# Tuning a nanobody against a DUF2007 protein

The starting design is a 118-residue nanobody (VHH), modelled against a DUF2007 domain-containing protein from Nitriliruptor sp. Every structure and binding outcome here comes from computation, not measurement. Numbering is sequential along each chain, with no antibody scheme applied.

Target sequence, possibly one domain of the protein: MLEQPEREQQRVVVIASDQAQADLLVAALQASGIPAAATITTVRLGHEWVQGHAVSVTATDEGLALALLRDLGAPPPPSTDDDPTRR

Starting nanobody: EVQLQESGGGLVQAGGSLRLSCAASGSTLSIYDSGWYRQAPGKQREVVAVIATDGDIGYVDSVKGRFTISRDNAKNTVYLQMNSLKPEDTAVYYCNVSRIGKGYTIEWGKGTLVTVSS

The binder's framework residues Tyr37, Arg45 and Trp108 lie against the target strand spanning Thr39 to Thr42. Its CDR2 loop covers target Trp49 and forms salt bridges with target Arg44. CDR3 runs between the target's Arg11 to Ile15 stretch and its Pro78 to Asp81 loop.

Each trial changes the binder and is compared with the current lead, initially this design.

## Aspartate 33 to leucine

Asp33, in CDR1, only grazes target Trp49. With leucine here, is predicted binding up, down or flat?

Flat, so the lead stays. Leucine packs against Trp49, but binder Asp56 and Gly101 lose hydrogen bonds, perhaps cancelling the gain.

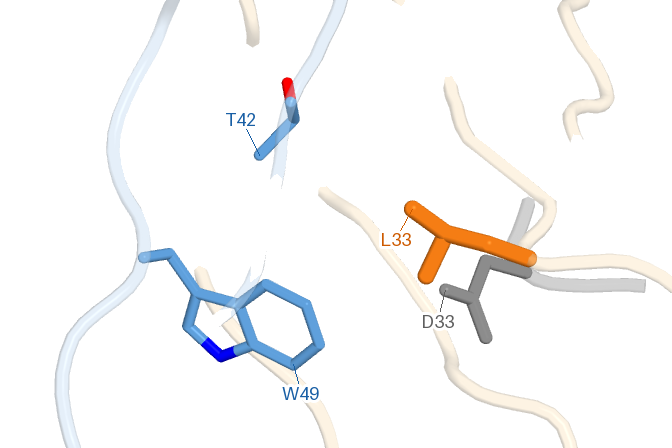
Aspartate 33 to leucine beside target Thr42 and Trp49, with the old side chain gray, the new one orange and target residues blue. The close-ups each come from a single predicted structure, whose polar contacts are dashed; the text follows the consensus of the predictions, so the two can differ.

## Glycine 101 to serine

Gly101, in CDR3, hydrogen-bonds to target Thr80 through its backbone. Does serine cost us anything?

No, predicted binding holds, and the lead is unchanged. Serine only brushes Thr80, while binder Thr105 settles against target Arg11. Those backbone bonds appear dispensable.

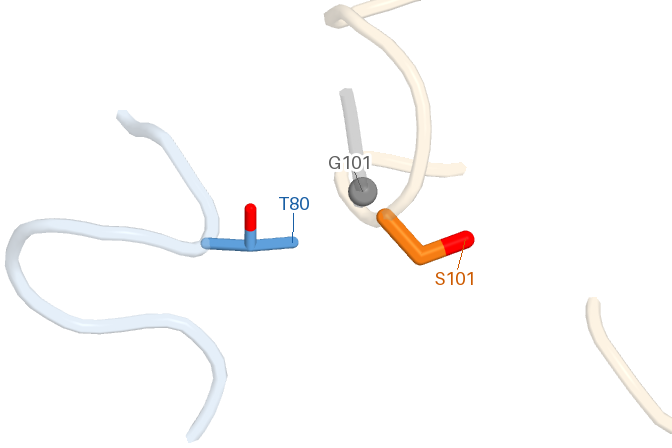
Glycine 101 to serine near target Thr80.

## Valine 50 to aspartate, aspartate 54 to lysine

In CDR2, Val50 rests on target Thr42 and Trp49, and Asp54 pairs with target Arg44. What is the verdict: tighter, looser or the same?

Far looser, by prediction, with no reliable pose. Burying a charge or setting lysine against arginine could each be responsible.

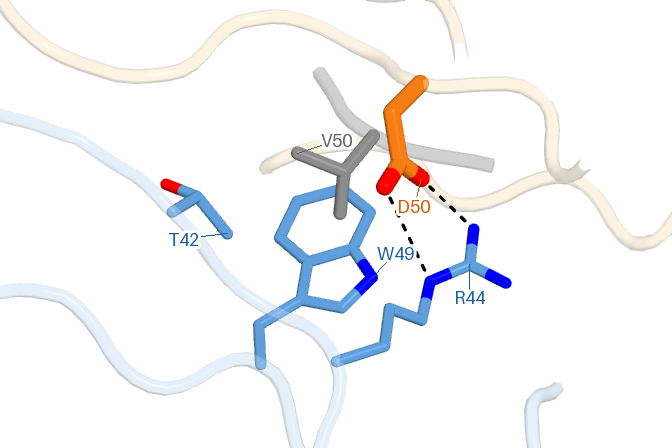
Valine 50 to aspartate, with target Thr42, Arg44 and Trp49.

## Threonine 105 to glutamine

Thr105, in CDR3, skims target Gln10 and Arg11. Suppose glutamine goes in: what happens?

Predicted binding improves, making this the current lead. Glutamine finds no lasting contact. Binder Gly101 gains a hydrogen bond to target Ser79, while some contacts with target Val12 vanish, so the improvement has no clear explanation.

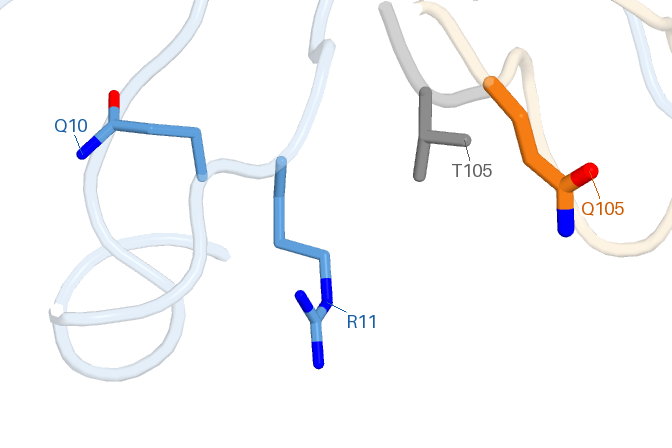
Threonine 105 to glutamine beside target Gln10 and Arg11.

## Alanine 52 to glycine, isoleucine 100 to threonine

Ala52 in CDR2 touches target Trp49, and Ile100 in CDR3 lies on target Pro78 and Ser79. Do these substitutions affect binding?

They seem to: predicted binding weakens. Threonine keeps both contacts, but glycine hardly reaches Trp49, and nearby CDR3 hydrogen bonds disappear. Both substitutions remove nonpolar surface, so either could contribute.

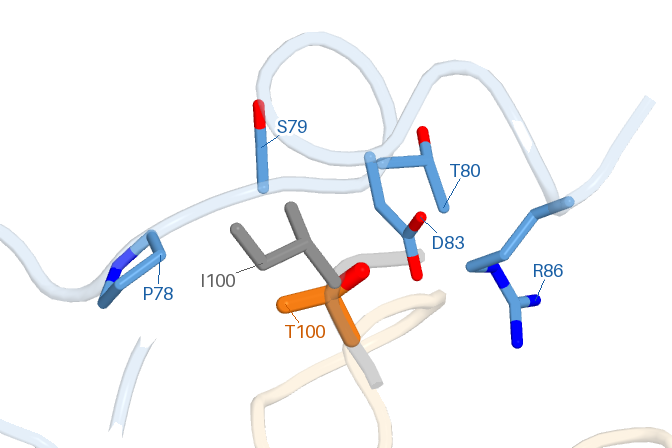
Isoleucine 100 to threonine, with target Pro78, Ser79 and Thr80.

## Glycine 58 to tyrosine, serine 98 to glutamine

Gly58 in CDR2 scarcely meets target Trp49, and Ser98 in CDR3 just brushes target Thr41 and Thr42. Up, down or flat?

Up in the prediction, and both substitutions join the lead. Tyrosine packs against Thr42 and Trp49, and glutamine hydrogen-bonds to the Thr42 backbone. The pose shifts, moving binder Tyr37 from target Ile40 to Thr41. The longer side chains probably fill gaps, though their contributions cannot be separated.

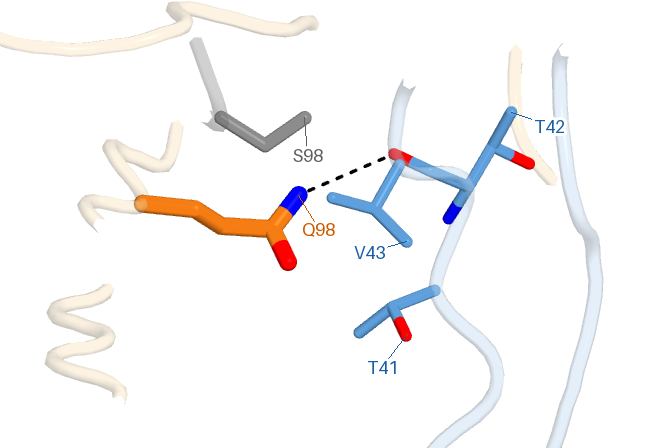
Serine 98 to glutamine beside target Thr41, Thr42 and Val43.

## Tyrosine 58 to phenylalanine, isoleucine 100 to tyrosine, glutamine 105 to threonine

Tyr58 covers target Thr42 and Trp49, Ile100 sits on target Pro78 and Ser79, and Gln105 now touches target Arg11. Does this trio cost anything?

Yes, much predicted binding is lost. Positions 58 and 105 keep their partners, but Tyr100 moves to target Val43 and Thr80, and binder Ile106 loses its backbone bond to target Gln10. The bulky ring may displace CDR3, although it is not tested alone.

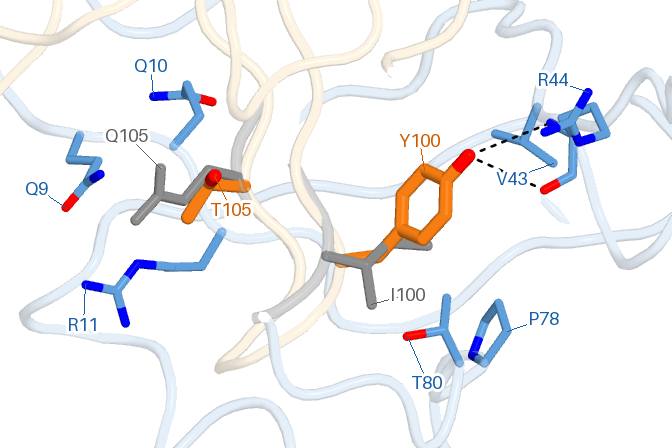
Isoleucine 100 to tyrosine and glutamine 105 to threonine, with target Arg11, Val43, Pro78 and Thr80.

## Isoleucine 100 to threonine

Ile100, against target Pro78 and Ser79, now changes by itself. Tighter, looser or the same?

The model says far looser. Threonine contacts target Thr80 instead, and binder Gln105 and Ile106 lose contacts with target Arg11 and Gln10. Isoleucine's larger nonpolar surface probably helps seat the whole loop.

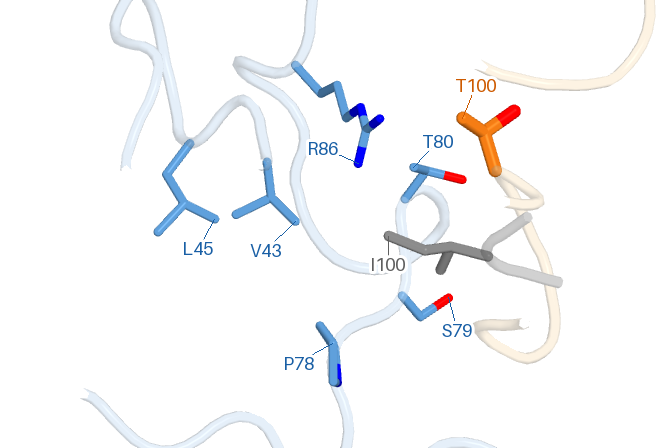
Isoleucine 100 to threonine near target Pro78, Ser79 and Thr80.

## Glutamine 98 to histidine

Gln98 hydrogen-bonds to the backbone of target Thr42. What would happen with histidine there?

Binding is expected to weaken sharply. Histidine keeps the bond and adds contact with target Val43, yet binder Gln105 and Ile106 let go of target Arg11 and Gln10. The rigid ring may satisfy its local partner at the expense of the loop's fit.

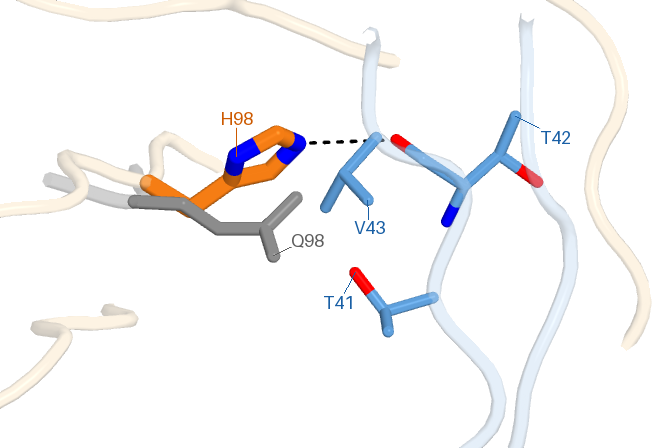
Glutamine 98 to histidine beside target Thr42 and Val43.

## Isoleucine 100 to threonine, tyrosine 104 to arginine

Ile100 meets target Pro78 and Ser79, while Tyr104, also in CDR3, spans target Val12, Ile15 and Pro78. Does the pair affect binding?

It seems to: predicted binding falls steeply. Threonine hydrogen-bonds to target Asp81, and arginine holds only Val12. Threonine alone already causes a large drop, so arginine's share is uncertain.

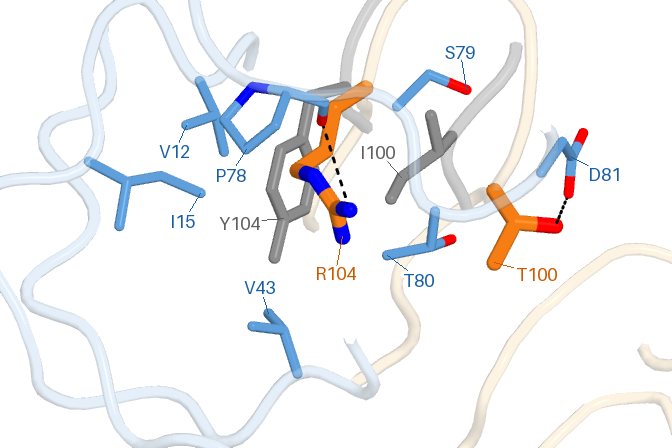
Tyrosine 104 to arginine and isoleucine 100 to threonine, with target Val12, Ile15, Pro78 and Asp81.

## Aspartate 54 to alanine, tyrosine 104 to isoleucine, glutamine 105 to lysine

Asp54 pairs with target Arg44, Tyr104 covers target Val12, Ile15 and Pro78, and Gln105 touches target Arg11. Up, down or flat?

Far down, as computed. Alanine and lysine make no stable contacts, and isoleucine retains only Ile15. The lost salt bridge, the missing ring and a positive charge near Arg11 are all plausible causes.

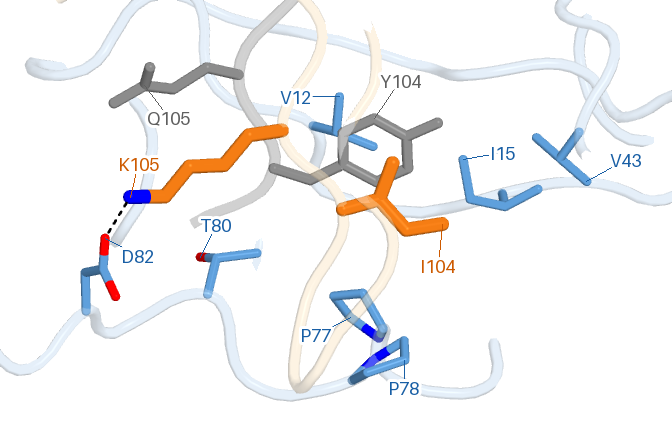
Tyrosine 104 to isoleucine and glutamine 105 to lysine, with target Val12, Ile15 and Pro78.

## Aspartate 33 to threonine, isoleucine 100 to valine, glutamate 107 to lysine

Asp33 now forms a salt bridge with target Arg86. Ile100 rests on target Pro78 and Ser79, and Glu107 in CDR3 hydrogen-bonds to target Gln9 and Gln10. Is there a cost?

Yes, a large predicted one, and no convincing pose emerges. Removing two acids near an arginine-rich surface may matter, as may shortening residue 100.

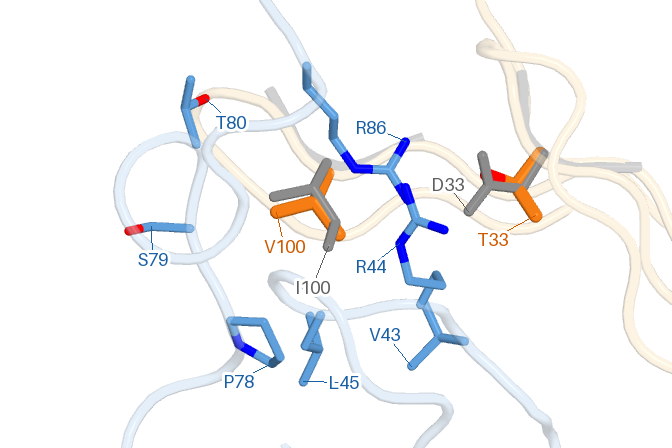
Isoleucine 100 to valine and aspartate 33 to threonine, laid onto the earlier design's pose beside target Pro78, Ser79 and Arg86.

## Isoleucine 57 to threonine, isoleucine 100 to arginine

Ile57 in CDR2 grazes target Trp49, and Ile100 lies on target Pro78 and Ser79. Tighter, looser or the same?

Looser, the model predicts. Thr57 remains peripheral. Arginine touches target Pro78 and Asp83 and hydrogen-bonds to the target's Arg44 backbone, but may be a poor substitute for compact nonpolar packing.

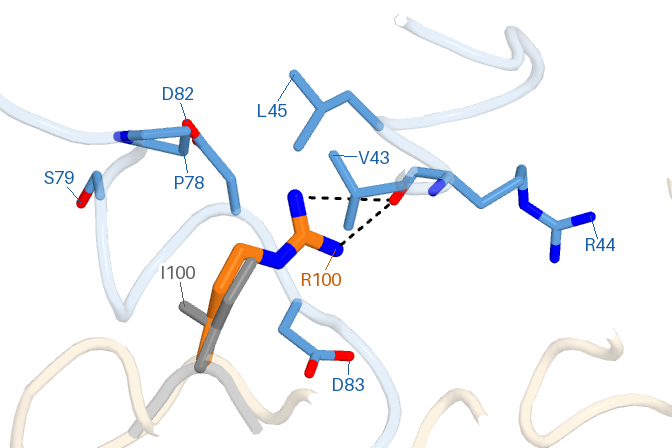
Isoleucine 100 to arginine, with target Arg44, Pro78 and Asp83.

## Alanine 52 to isoleucine, aspartate 54 to glutamate, glycine 101 to serine

Ala52 contacts target Arg44 and Trp49, Asp54 pairs with Arg44, and Gly101 now barely reaches target Thr80. Suppose all three change: what follows?

Predicted binding improves, and this becomes the current lead. Isoleucine extends its packing to target Arg86. Glutamate moves the salt bridge to Arg86 and hydrogen-bonds to the backbone of target Arg87. Serine makes little contact and was neutral earlier, so the added reach in CDR2 is the likelier, though unproven, explanation.

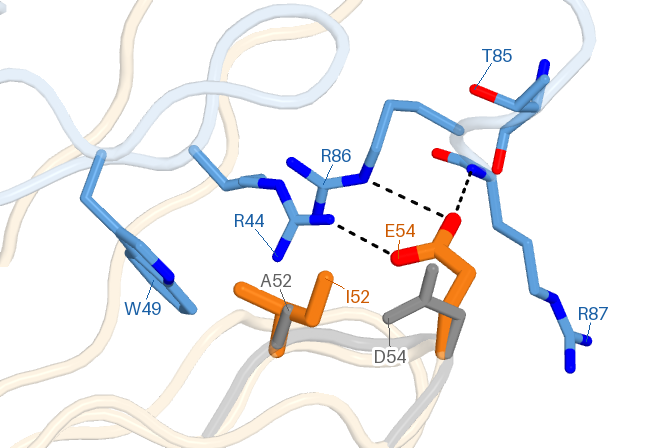
Alanine 52 to isoleucine and aspartate 54 to glutamate, with target Arg44, Trp49, Arg86 and Arg87.

## Glutamine 105 to threonine, isoleucine 106 to glutamate

Gln105 now touches target Gln9. Ile106 packs on target Gln10 and Val12, with a backbone bond to Gln10. Do these substitutions affect binding?

They don't appear to in the prediction, so the lead stays. Threonine touches Gln9 and target Arg11, while glutamate preserves the backbone bond and the Val12 contact. The backbone may matter more here than the side chains.

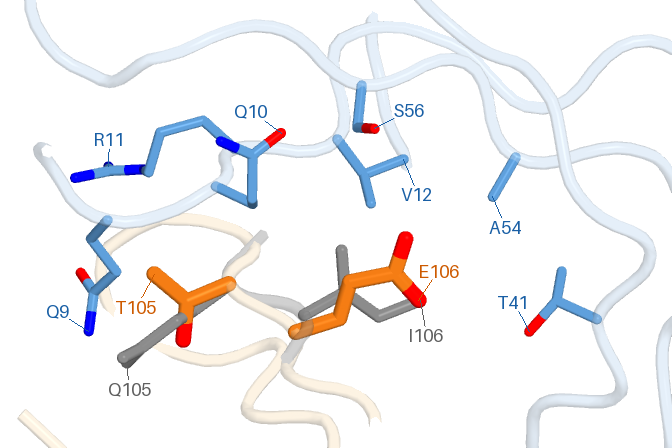
Isoleucine 106 to glutamate and glutamine 105 to threonine, along target Gln9 to Val12.

## Tyrosine 104 to serine

Tyr104 lies across target Val12, Ile15 and Pro78, with a backbone bond to Val12. Up, down or flat?

Predicted binding is far down. Serine keeps its hold on Val12 but loses Ile15 and Pro78. This single substitution suggests the ring is needed to span the nonpolar patch, consistent with the arginine and isoleucine variants.

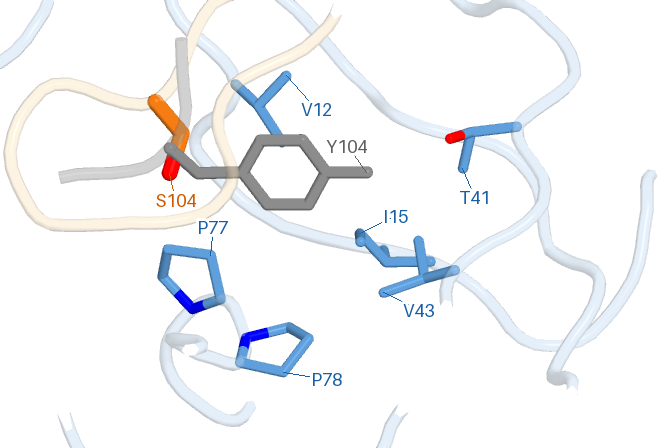
Tyrosine 104 to serine, with target Val12, Ile15 and Pro78.

## Serine 101 to valine, glutamate 107 to asparagine

Ser101 skims target Thr80 and Asp81, while Glu107 touches target Gln9 and hydrogen-bonds to the target's Gln10 backbone. Does the pair cost anything?

Yes, predicted binding drops. Valine stays marginal, and asparagine has no consistent partner. The shorter, uncharged residue 107 is the likelier cause, though valine could also strain the loop.

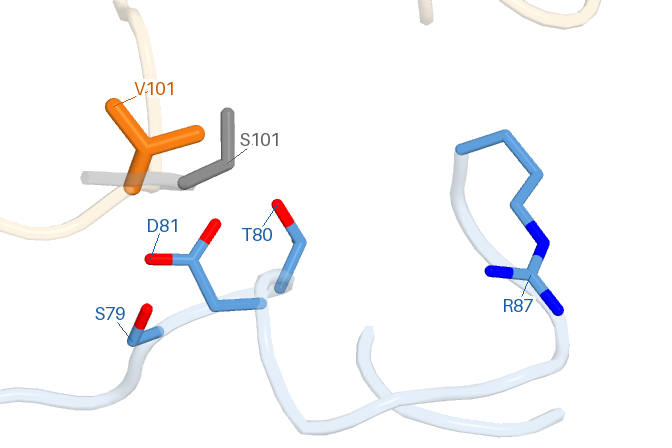
Serine 101 to valine near target Ser79, Thr80 and Asp81.

## Asparagine 96 to tryptophan, serine 101 to methionine

Asn96, at the base of CDR3, lightly touches target Thr41, as Ser101 does target Thr80 and Asp81. Tighter, looser or the same?

Far looser by prediction, with no dependable pose. Either larger side chain might crowd the interface, but there are no contacts to confirm it.

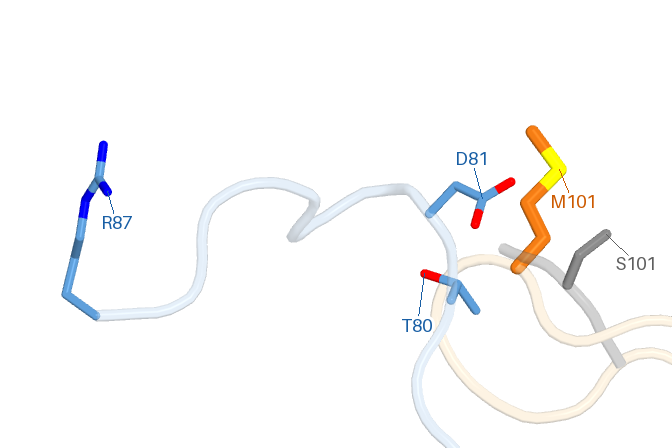
Serine 101 to methionine beside target Thr80 and Asp81.

## What this target wants

The best design carries Ile52, Glu54, Tyr58, Gln98, Ser101 and Gln105. It is predicted to bind far better than the start, with a confidently modelled interface.

Final nanobody: EVQLQESGGGLVQAGGSLRLSCAASGSTLSIYDSGWYRQAPGKQREVVAVIITEGDIYYVDSVKGRFTISRDNAKNTVYLQMNSLKPEDTAVYYCNVQRISKGYQIEWGKGTLVTVSS

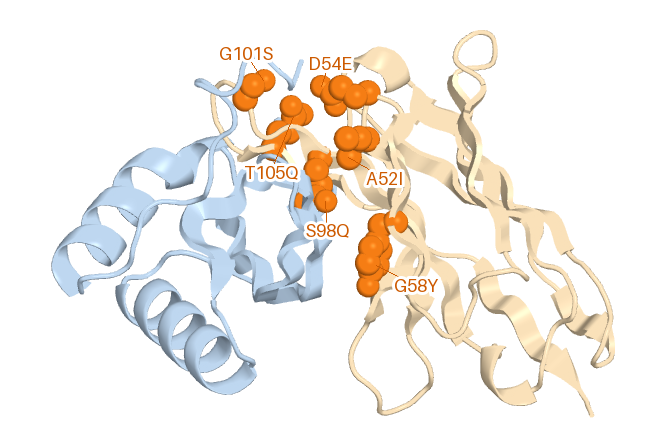
The whole final complex, with the target pale blue, the binder pale orange and side chains that differ from the start as orange spheres.

The predictions favor three CDR3 side chains most clearly, since single substitutions at each cause large losses. Tyr104 supplies a ring across target Val12, Ile15 and Pro78. Ile100 supplies branched nonpolar bulk between target Val43 and the Ser79 to Thr80 loop. Gln98 offers flexible hydrogen bonding to target Thr41 and Thr42, alongside framework Tyr37.

Evidence from combined substitutions favors nonpolar or aromatic residues at binder positions 50, 52 and 58 around target Trp49. It also favors acids at 33 and 54 facing target Arg86, with binder Asp56 serving target Arg44, and a glutamate at 107 near target Gln9 and Gln10. Binder position 106 seems more forgiving, provided its backbone still pairs with Gln10.

The predictions argue against shrinking binder residue 104, making 100 polar or putting histidine at 98. Less certainly, they discourage a charge at 50, lysine in place of the interface acids, and added bulk at 96 or 101.